User: This nanobody is designed against acyl carrier protein from Xanthomonas oryzae pv. oryzae. How does it sit?

Target: MPISSPANRRHDRNTLHVHFRLTSLQQATRRDRMTQETFIENFISATDFQEPVEVTLDTVLLELPEWDSLAALGVIVMFDMEYSKTITGDDLTAAITVGDLYKLTEA

Starting design: EVQLVESGGGQVETGGSLRLSCQASGSLDKFISLAWFRQRPGKEREFVATIIYRYGITTYGSSVKGRFTISRDNAKSTVYLQMNSLKPEDTAVYYCYAARGFLESWGQGTQVTVSS

Predicted starting complex, target first:
């Protein structure tokens, strides 16, 4: 039975046959943005801040009101658990921005 | 605890280039990370670029990426900011910044003015 193809991906993974895909460049750009957004979520969760705070890759760590040695320890644990990377306290405190931390995941 | 002295600021036309220098007191060991910040007229101070000394990782603010380059010279205890393709929006006081763990140091600032 021929039927027009849907142009969209389905959230629930419906088995109907569909099929537009992002280009390879568009897919790479989308993956990078989602990866960055995931890192920011992991960072916020790892710090366990009591008050909500907006975080971007440009955020300066020492300007975060609750950034301290305990938050930094949480981030070290998160690097091990989420990215399989062992970083030291000295490695982490060398970072100035959240973006600097993100780049350690890419090393 | 690290003392920082910026130089190289000045006036330049749109599209021009300028190189800022920041001399640090004492030697730059692997635990010192360096950055440039700026404060544009009527705005809060904002991040421009970082260099993570022990890893050689550099990071740039979105408004300067591709135009500015941070670099270091350990022998001279100096960090540089090469600013190319300057725009009037880059007019600001530029500050050198150093951090060692939770200890931070700021330079006095150097004025950069980009004319139309």
């Amino acid at each position: 039975m021929p039927i027009s193809s849907p142009a969209n991906r389905r959230h629930d993974r419906n088995t109907l046959h569909v099929h537009f895909r992002l280009t390879s460049l568009q897919q790479a750009t989308r993956r990078d943005r989602m990866t960055q957004e995931t890192f920011i979520e992991n960072f916020i969760s790892a710090t366990d801040f009591q008050e909500p705070v907006e975080v971007t890759l440009d955020t300066v760590l020492l300007e975060l009101p609750e950034w301290d040695s305990l938050a930094a320890l949480g981030v070290i644990v998160m690097f091990d658990m989420e990215y399989s990377k062992t970083i030291t306290g000295d490695d982490l405190t060398a970072a100035i921005t959240v973006g600097d931390l993100y780049k350690l995941t890419e090393a | 605890e690290v003392q920082l002295v910026e130089s190289g600021g000045g006036q330049v036309e749109t599209g021009g280039s300028l190189r800022l220098s920041c001399q640090a007191s004492g030697s730059l060991d692997k635990f010192i990370s360096l950055a440039w910040f700026r404060q544009r007229p009527g705005k809060e101070r904002e991040f421009v670029a970082t260099i993570i000394y022990r890893y050689g990782i550099t990071t740039y603010g979105s408004s300067v990426k591709g135009r500015f380059t941070i670099s270091r010279d350990n022998a001279k205890s100096t960090v540089y900011l090469q600013m190319n393709s300057l725009k009037p929006e880059d007019t600001a006081v530029y500050y050198c910044y150093a951090a060692r763990g939770f200890l931070e140091s700021w330079g006095q600032g150097t004025q950069v003015t980009v004319s139309s």

Reply: Every structure and binding verdict here is a computed prediction, not a measurement. Numbering is sequential along each chain. The binder's CDR2 meets target Asp91, Asp100 and Lys103, while CDR1 and CDR3 flank target Ile96, and two framework phenylalanines rest on target loops.

User: Binder Glu104, in CDR3, rests against target Leu62. Would Glu104Arg strengthen the predicted grip?

Reply: No, the modelled grip weakens. Arginine keeps Leu62 and binder Ser62 gains hydrogen bonds to target Asp58, but links to target Asp91 and Asp100 break, which may cost more.

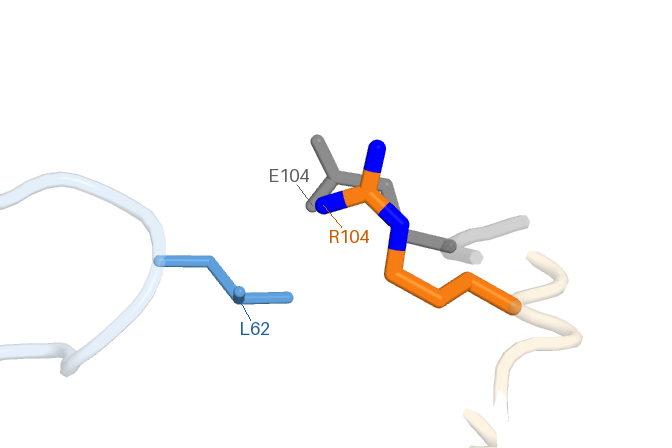
Glu104Arg beside target Leu62, with the old side chain gray, the new one orange and the target blue. In every panel, a dashed line is a polar contact in that particular model; the description keeps to bonds found in a majority of the models.

User: Binder Ile57, in CDR2, leans on target Lys103. Is Ile57Val a predicted improvement?

Reply: No, a large step backward, with no reliable pose. One lost methyl group hardly explains so much.

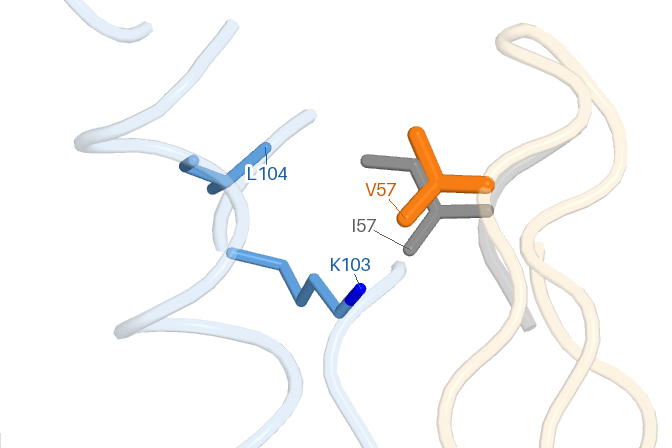
Ile57Val near target Lys103 and Leu104.

User: Binder Ile52, in CDR2, contacts target Ala94 and Asp100. Does Ile52Lys improve predicted affinity?

Reply: No, it drops sharply, and the placement becomes uncertain. Despite the nearby acid, this spot probably suits a compact hydrophobe better than a long, charged chain.

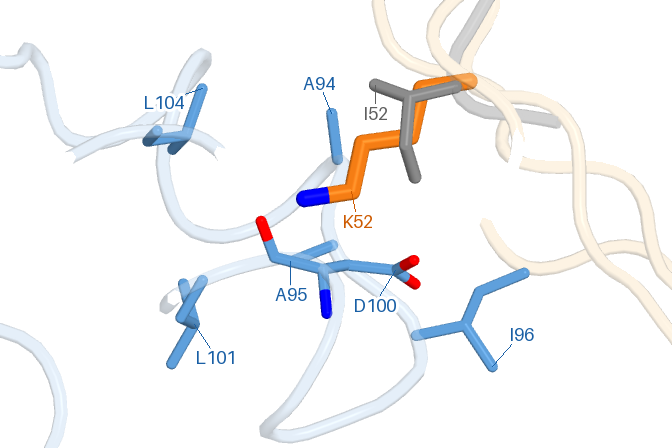
Ile52Lys laid onto the earlier pose, near target Ala94, Ile96 and Asp100.

User: Binder Leu34 grazes target Ile96, while Gly101 grazes and Phe102 presses on target Leu62 and Thr93. Is Leu34Val with Gly101Val and Phe102Leu a gain or a loss?

Reply: A large predicted loss, without a dependable pose. CDR3 may be reshaped, but no single substitution can be blamed.

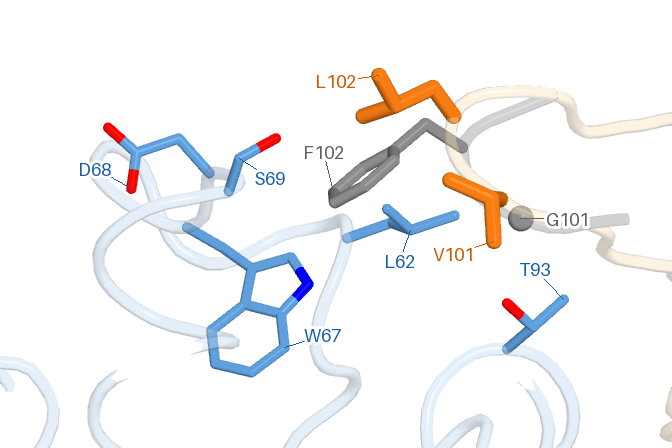
Phe102Leu and Gly101Val near target Leu62 and Thr93.

User: Binder Lys30 and Ile32, in CDR1, make no lasting contact, and Glu104 touches target Leu62. Would Lys30Asn, Ile32Leu and Glu104Arg tighten the modelled grip?

Reply: Yes, predicted binding strengthens, making this mutant the running best. Contacts shift as with Glu104Arg alone, and binder Ile57 also reaches target Leu104. Since Glu104Arg alone fares worse, one or both CDR1 substitutions seem to matter, perhaps through loop shape, as neither steadily touches the target.

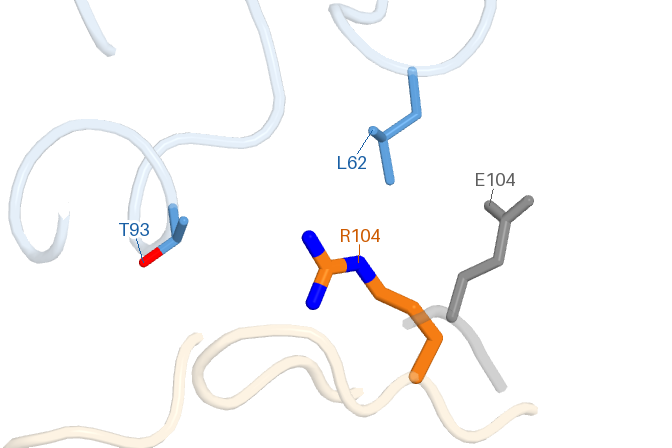
Glu104Arg near target Leu62 and Thr93.

User: Binder Ser33 hydrogen-bonds to the target's Ala94 backbone and Thr59 to its Asp100, while Tyr97 contacts its Ile96. Does Ser33Gly with Thr59Ala and Tyr97His beat the running best?

Reply: No, it is predicted to fall far behind, with no settled pose. Removing two hydrogen-bonding hydroxyls while shrinking a ring plausibly costs too much.

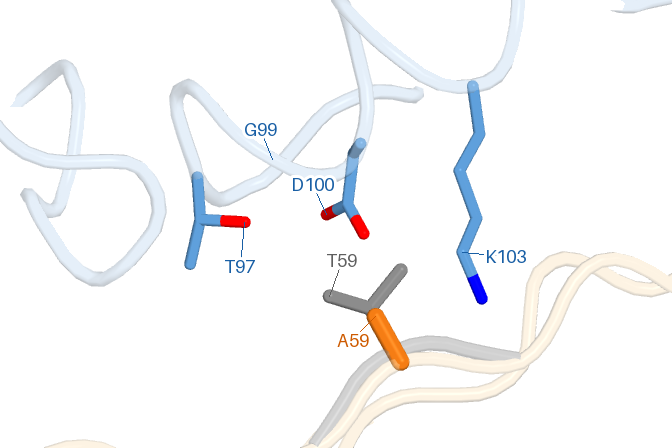
Thr59Ala laid onto the earlier pose, near target Gly99, Asp100 and Lys103.

User: Besides Ser33's bond to target Ala94, binder Thr50 contacts target Ile96 and Asp100, and Arg104 target Leu62. Does Ser33Gly with Thr50Ser and Arg104Ile raise computed affinity?

Reply: No, computed affinity plunges and no trustworthy pose emerges. Ser33Gly recurs, which casts suspicion on it without isolating it.

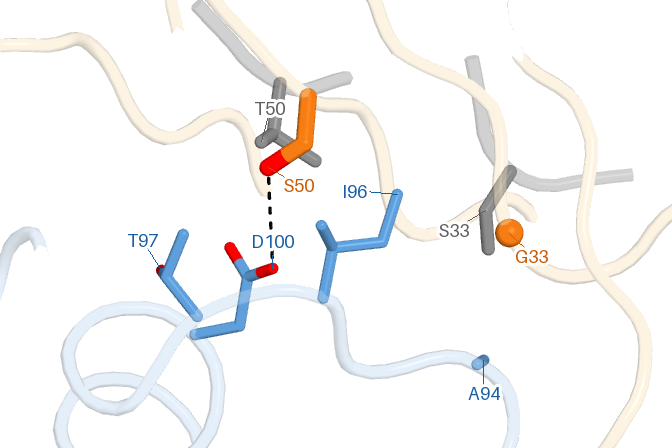
Thr50Ser and Ser33Gly near target Ala94, Ile96 and Asp100.

User: Binder Tyr97, in CDR3, lies against target Ile96. Is Tyr97Phe a gain or a loss?

Reply: Seemingly a large loss in predicted binding. The ring still meets Ile96, though binder Ile57 leaves target Leu104. The hydroxyl appears important, but the contacts don't show why.

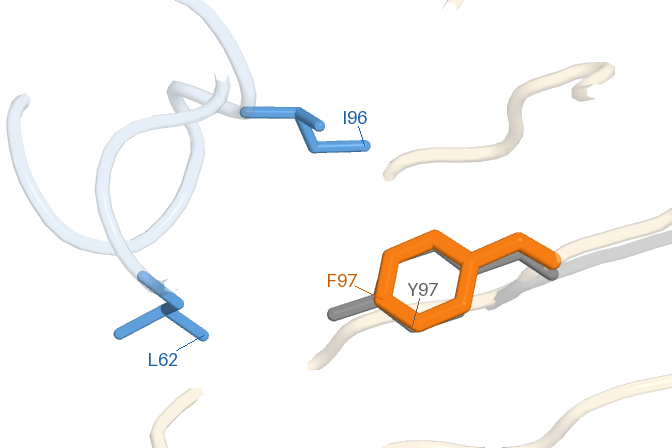
Tyr97Phe near target Leu62 and Ile96.

User: Binder Tyr55 and Thr59 hydrogen-bond to target Asp91 and Asp100 respectively, and Phe102 now has no lasting contact. Would Tyr55Phe, Thr59Leu and Phe102Thr strengthen the predicted grip?

Reply: No, it weakens greatly, leaving the pose uncertain. Both aspartates lose a hydroxyl partner, a likely cost, though the substitutions can't be separated.

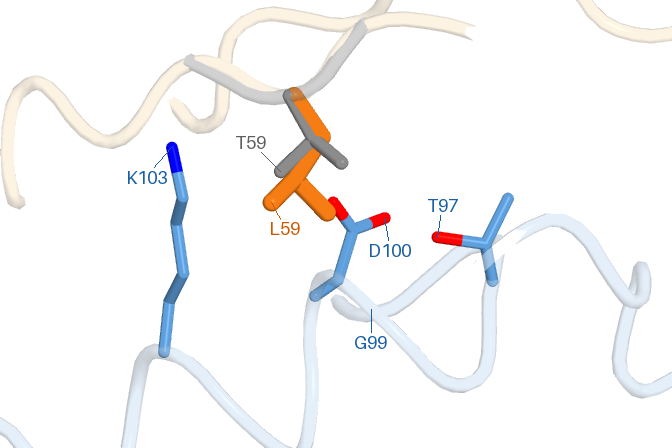
Thr59Leu laid onto the earlier pose, near target Gly99, Asp100 and Lys103.

User: Binder Gly101, in CDR3, only brushes target Thr93. Is Gly101Pro an improvement?

Reply: Yes, a predicted improvement, and it becomes the running best. Proline merely skims target Asp90, but binder Leu32 now settles on target Asp90, Thr93 and Ala94, while Ile52 and Thr59 each shed a contact. A stiffer CDR3 may help seat CDR1.

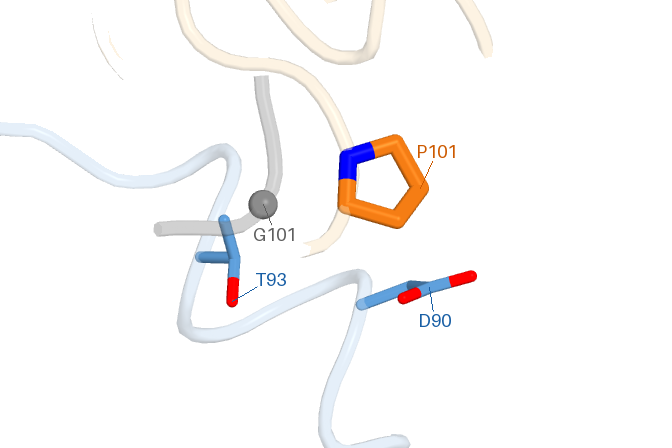
Gly101Pro near target Asp90 and Thr93.

User: Binder Ala99, in CDR3, touches target Thr93. Does Ala99Val improve modelled affinity?

Reply: Yes, modelled affinity improves, and valine is carried forward. It reaches both Thr93 and target Ile96, which binder Phe47 releases, probably filling a small hydrophobic gap. Binder Thr50 regains its hydrogen bond to target Asp100, and Arg104 bonds to the Thr93 backbone.

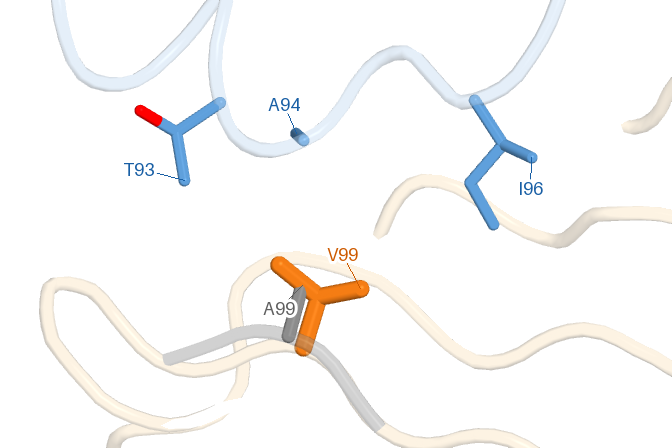
Ala99Val near target Thr93, Ala94 and Ile96.

User: With binder Val99 against target Thr93 and Ile96, is Val99His a gain or a loss?

Reply: A heavy predicted loss, with no convincing pose. A space that takes alanine and prefers valine is probably too tight or too nonpolar for histidine.

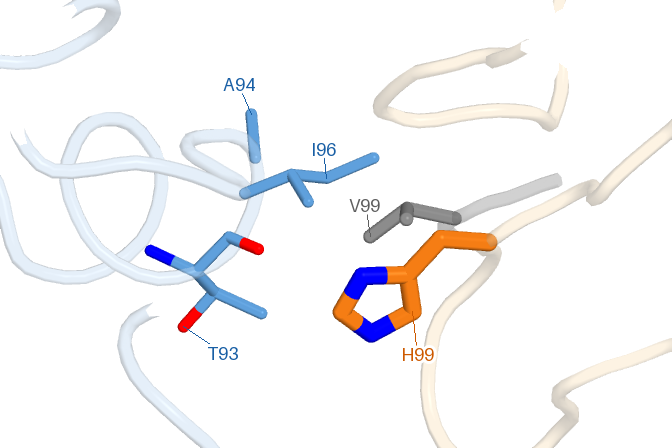
Val99His near target Thr93, Ala94 and Ile96.

User: Binder Arg54, in CDR2, again has its salt bridge to target Asp91. Would Arg54Lys strengthen the grip?

Reply: No, predicted binding stays roughly where it was, so arginine remains. Lysine keeps the bridge, suggesting either positive side chain serves.

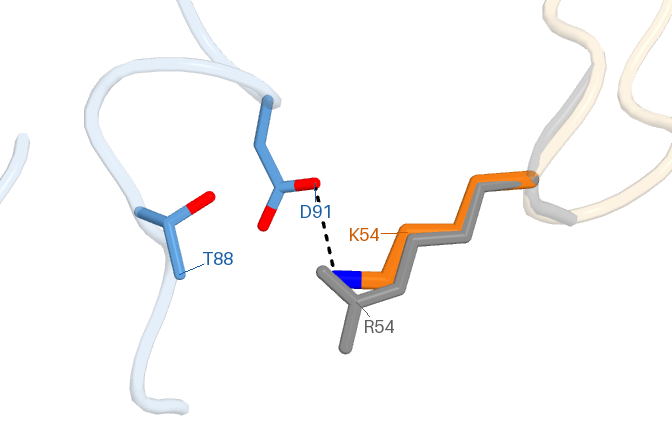
Arg54Lys near target Thr88 and Asp91.

User: Binder Leu32 covers target Asp90, Thr93 and Ala94; Ile57 meets target Lys103 and Leu104; Tyr97 meets target Ile96. Does Leu32Phe with Ile57Asn and Tyr97Thr improve on the running best?

Reply: No, the prediction is far worse and the placement unreliable. Three packing residues change in size or polarity, and any could be responsible.

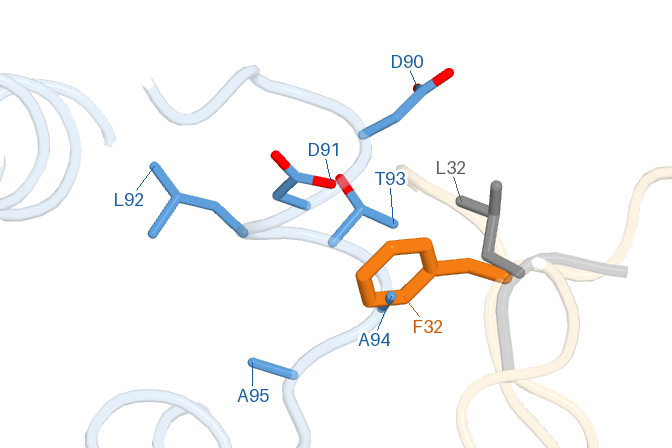
Leu32Phe laid onto the earlier pose, near target Asp90, Thr93 and Ala94.

User: Now that binder Ile57 spans target Lys103 and Leu104, does Ile57Val improve predicted affinity?

Reply: No, it holds about steady, and isoleucine stays. Valine keeps Lys103 but loses Leu104. This substitution is very costly in the starting design, so the improved contacts elsewhere may cushion it here.

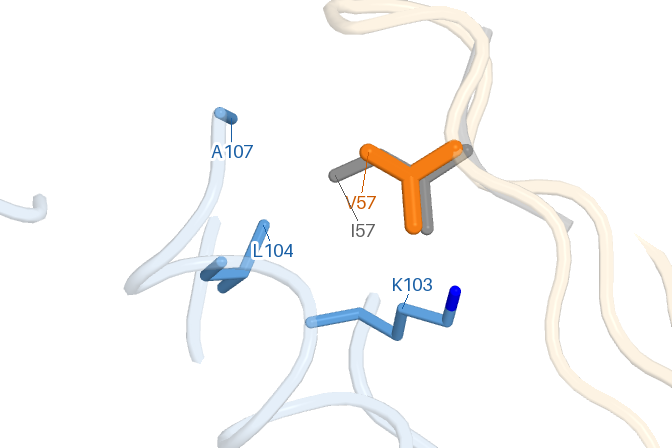
Ile57Val near target Lys103, Leu104 and Ala107.

User: Binder Arg100, in CDR3, just grazes target Thr93. Is Arg100Glu a gain or a loss?

Reply: Seemingly neither; a predicted wash, so it isn't kept. Glutamate grazes Thr93 too, and the charge reversal probably matters little this far out.

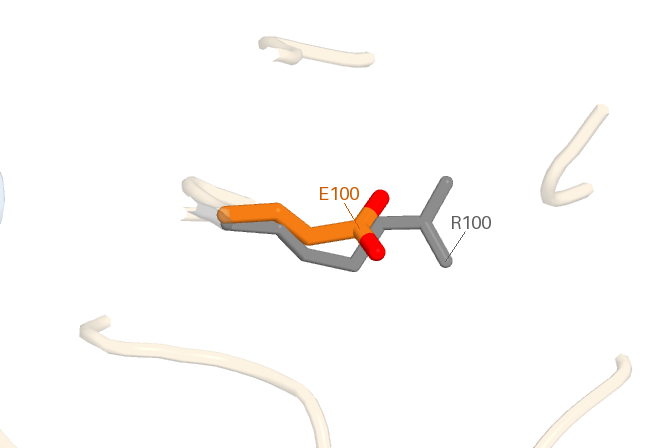
Arg100Glu, with no target residue close enough to draw.

User: Binder Thr50 hydrogen-bonds to target Asp100, Arg54 pairs with target Asp91, and Pro101 skims target Asp90 and Thr93. Would Thr50Leu, Arg54Ser and Pro101Leu strengthen the modelled grip?

Reply: No, it weakens severely, with no dependable pose. Two polar links and proline's rigidity go together, so their shares are unknown.

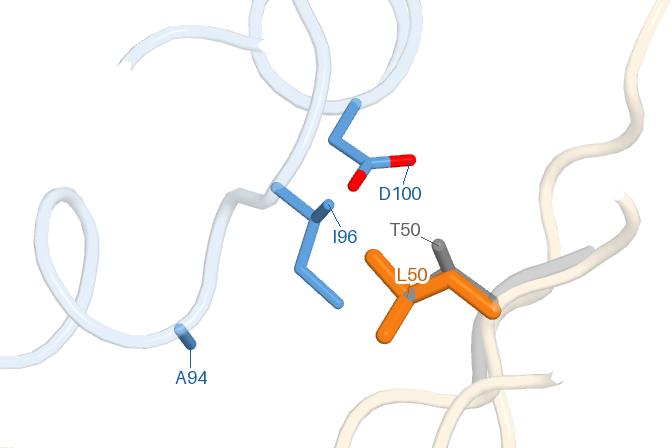
Thr50Leu laid onto the earlier pose, near target Ala94, Ile96 and Asp100.

User: Binder Ser33, in CDR1, sits on target Ala94 and bonds to its backbone. Is Ser33Asn an improvement?

Reply: No, a large predicted step backward. Asparagine keeps the bond and adds target Ile96, but binder Thr50 loses target Asp100 and Ile57 loses target Leu104. The larger side chain may push CDR2 away.

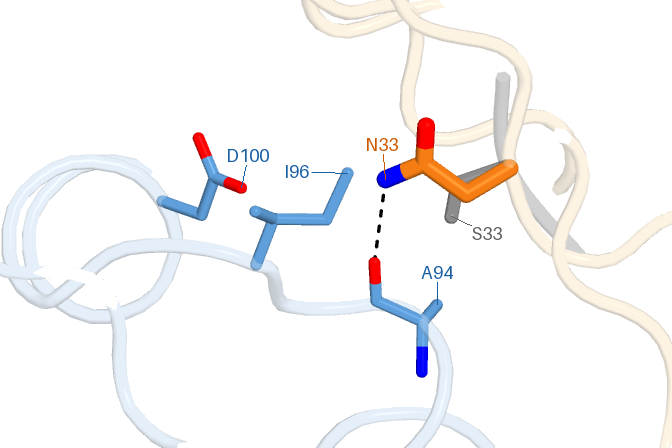
Ser33Asn near target Ala94, Ile96 and Asp100.

User: Which design comes out best overall?

Reply: The one carrying Lys30Asn, Ile32Leu, Ala99Val, Gly101Pro and Glu104Arg. It is predicted to bind far better than the start, with a confidently modelled interface.

Final design: EVQLVESGGGQVETGGSLRLSCQASGSLDNFLSLAWFRQRPGKEREFVATIIYRYGITTYGSSVKGRFTISRDNAKSTVYLQMNSLKPEDTAVYYCYAVRPFLRSWGQGTQVTVSS

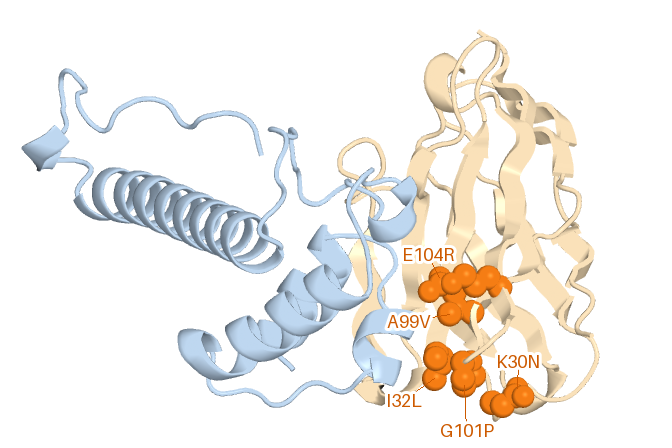
The whole final complex, with the target pale blue, the binder pale orange and side chains that differ from the start as orange spheres.

User: What does this target want from a binder?

Reply: The predictions favor snug packing around target Thr93, Ala94 and Ile96. On the binder, that means leucine at 32, a small serine at 33 bonding to the Ala94 backbone, valine at 99 and tyrosine at 97, with proline at 101 probably steadying CDR3.

The target's acids favor polar partners: binder Thr50 and Thr59 for Asp100, and Tyr55 plus arginine or lysine at 54 for Asp91, though the hydroxyls' roles are inferred from contacts and combined substitutions. Compact hydrophobes suit binder positions 52 and 57, while position 100 tolerates either charge.

The predictions disfavor lysine at 52, histidine at 99, asparagine at 33 and phenylalanine at 97. They also warn against judging a substitution in only one setting, since Glu104Arg and Ile57Val each fare differently as the rest of the binder changes.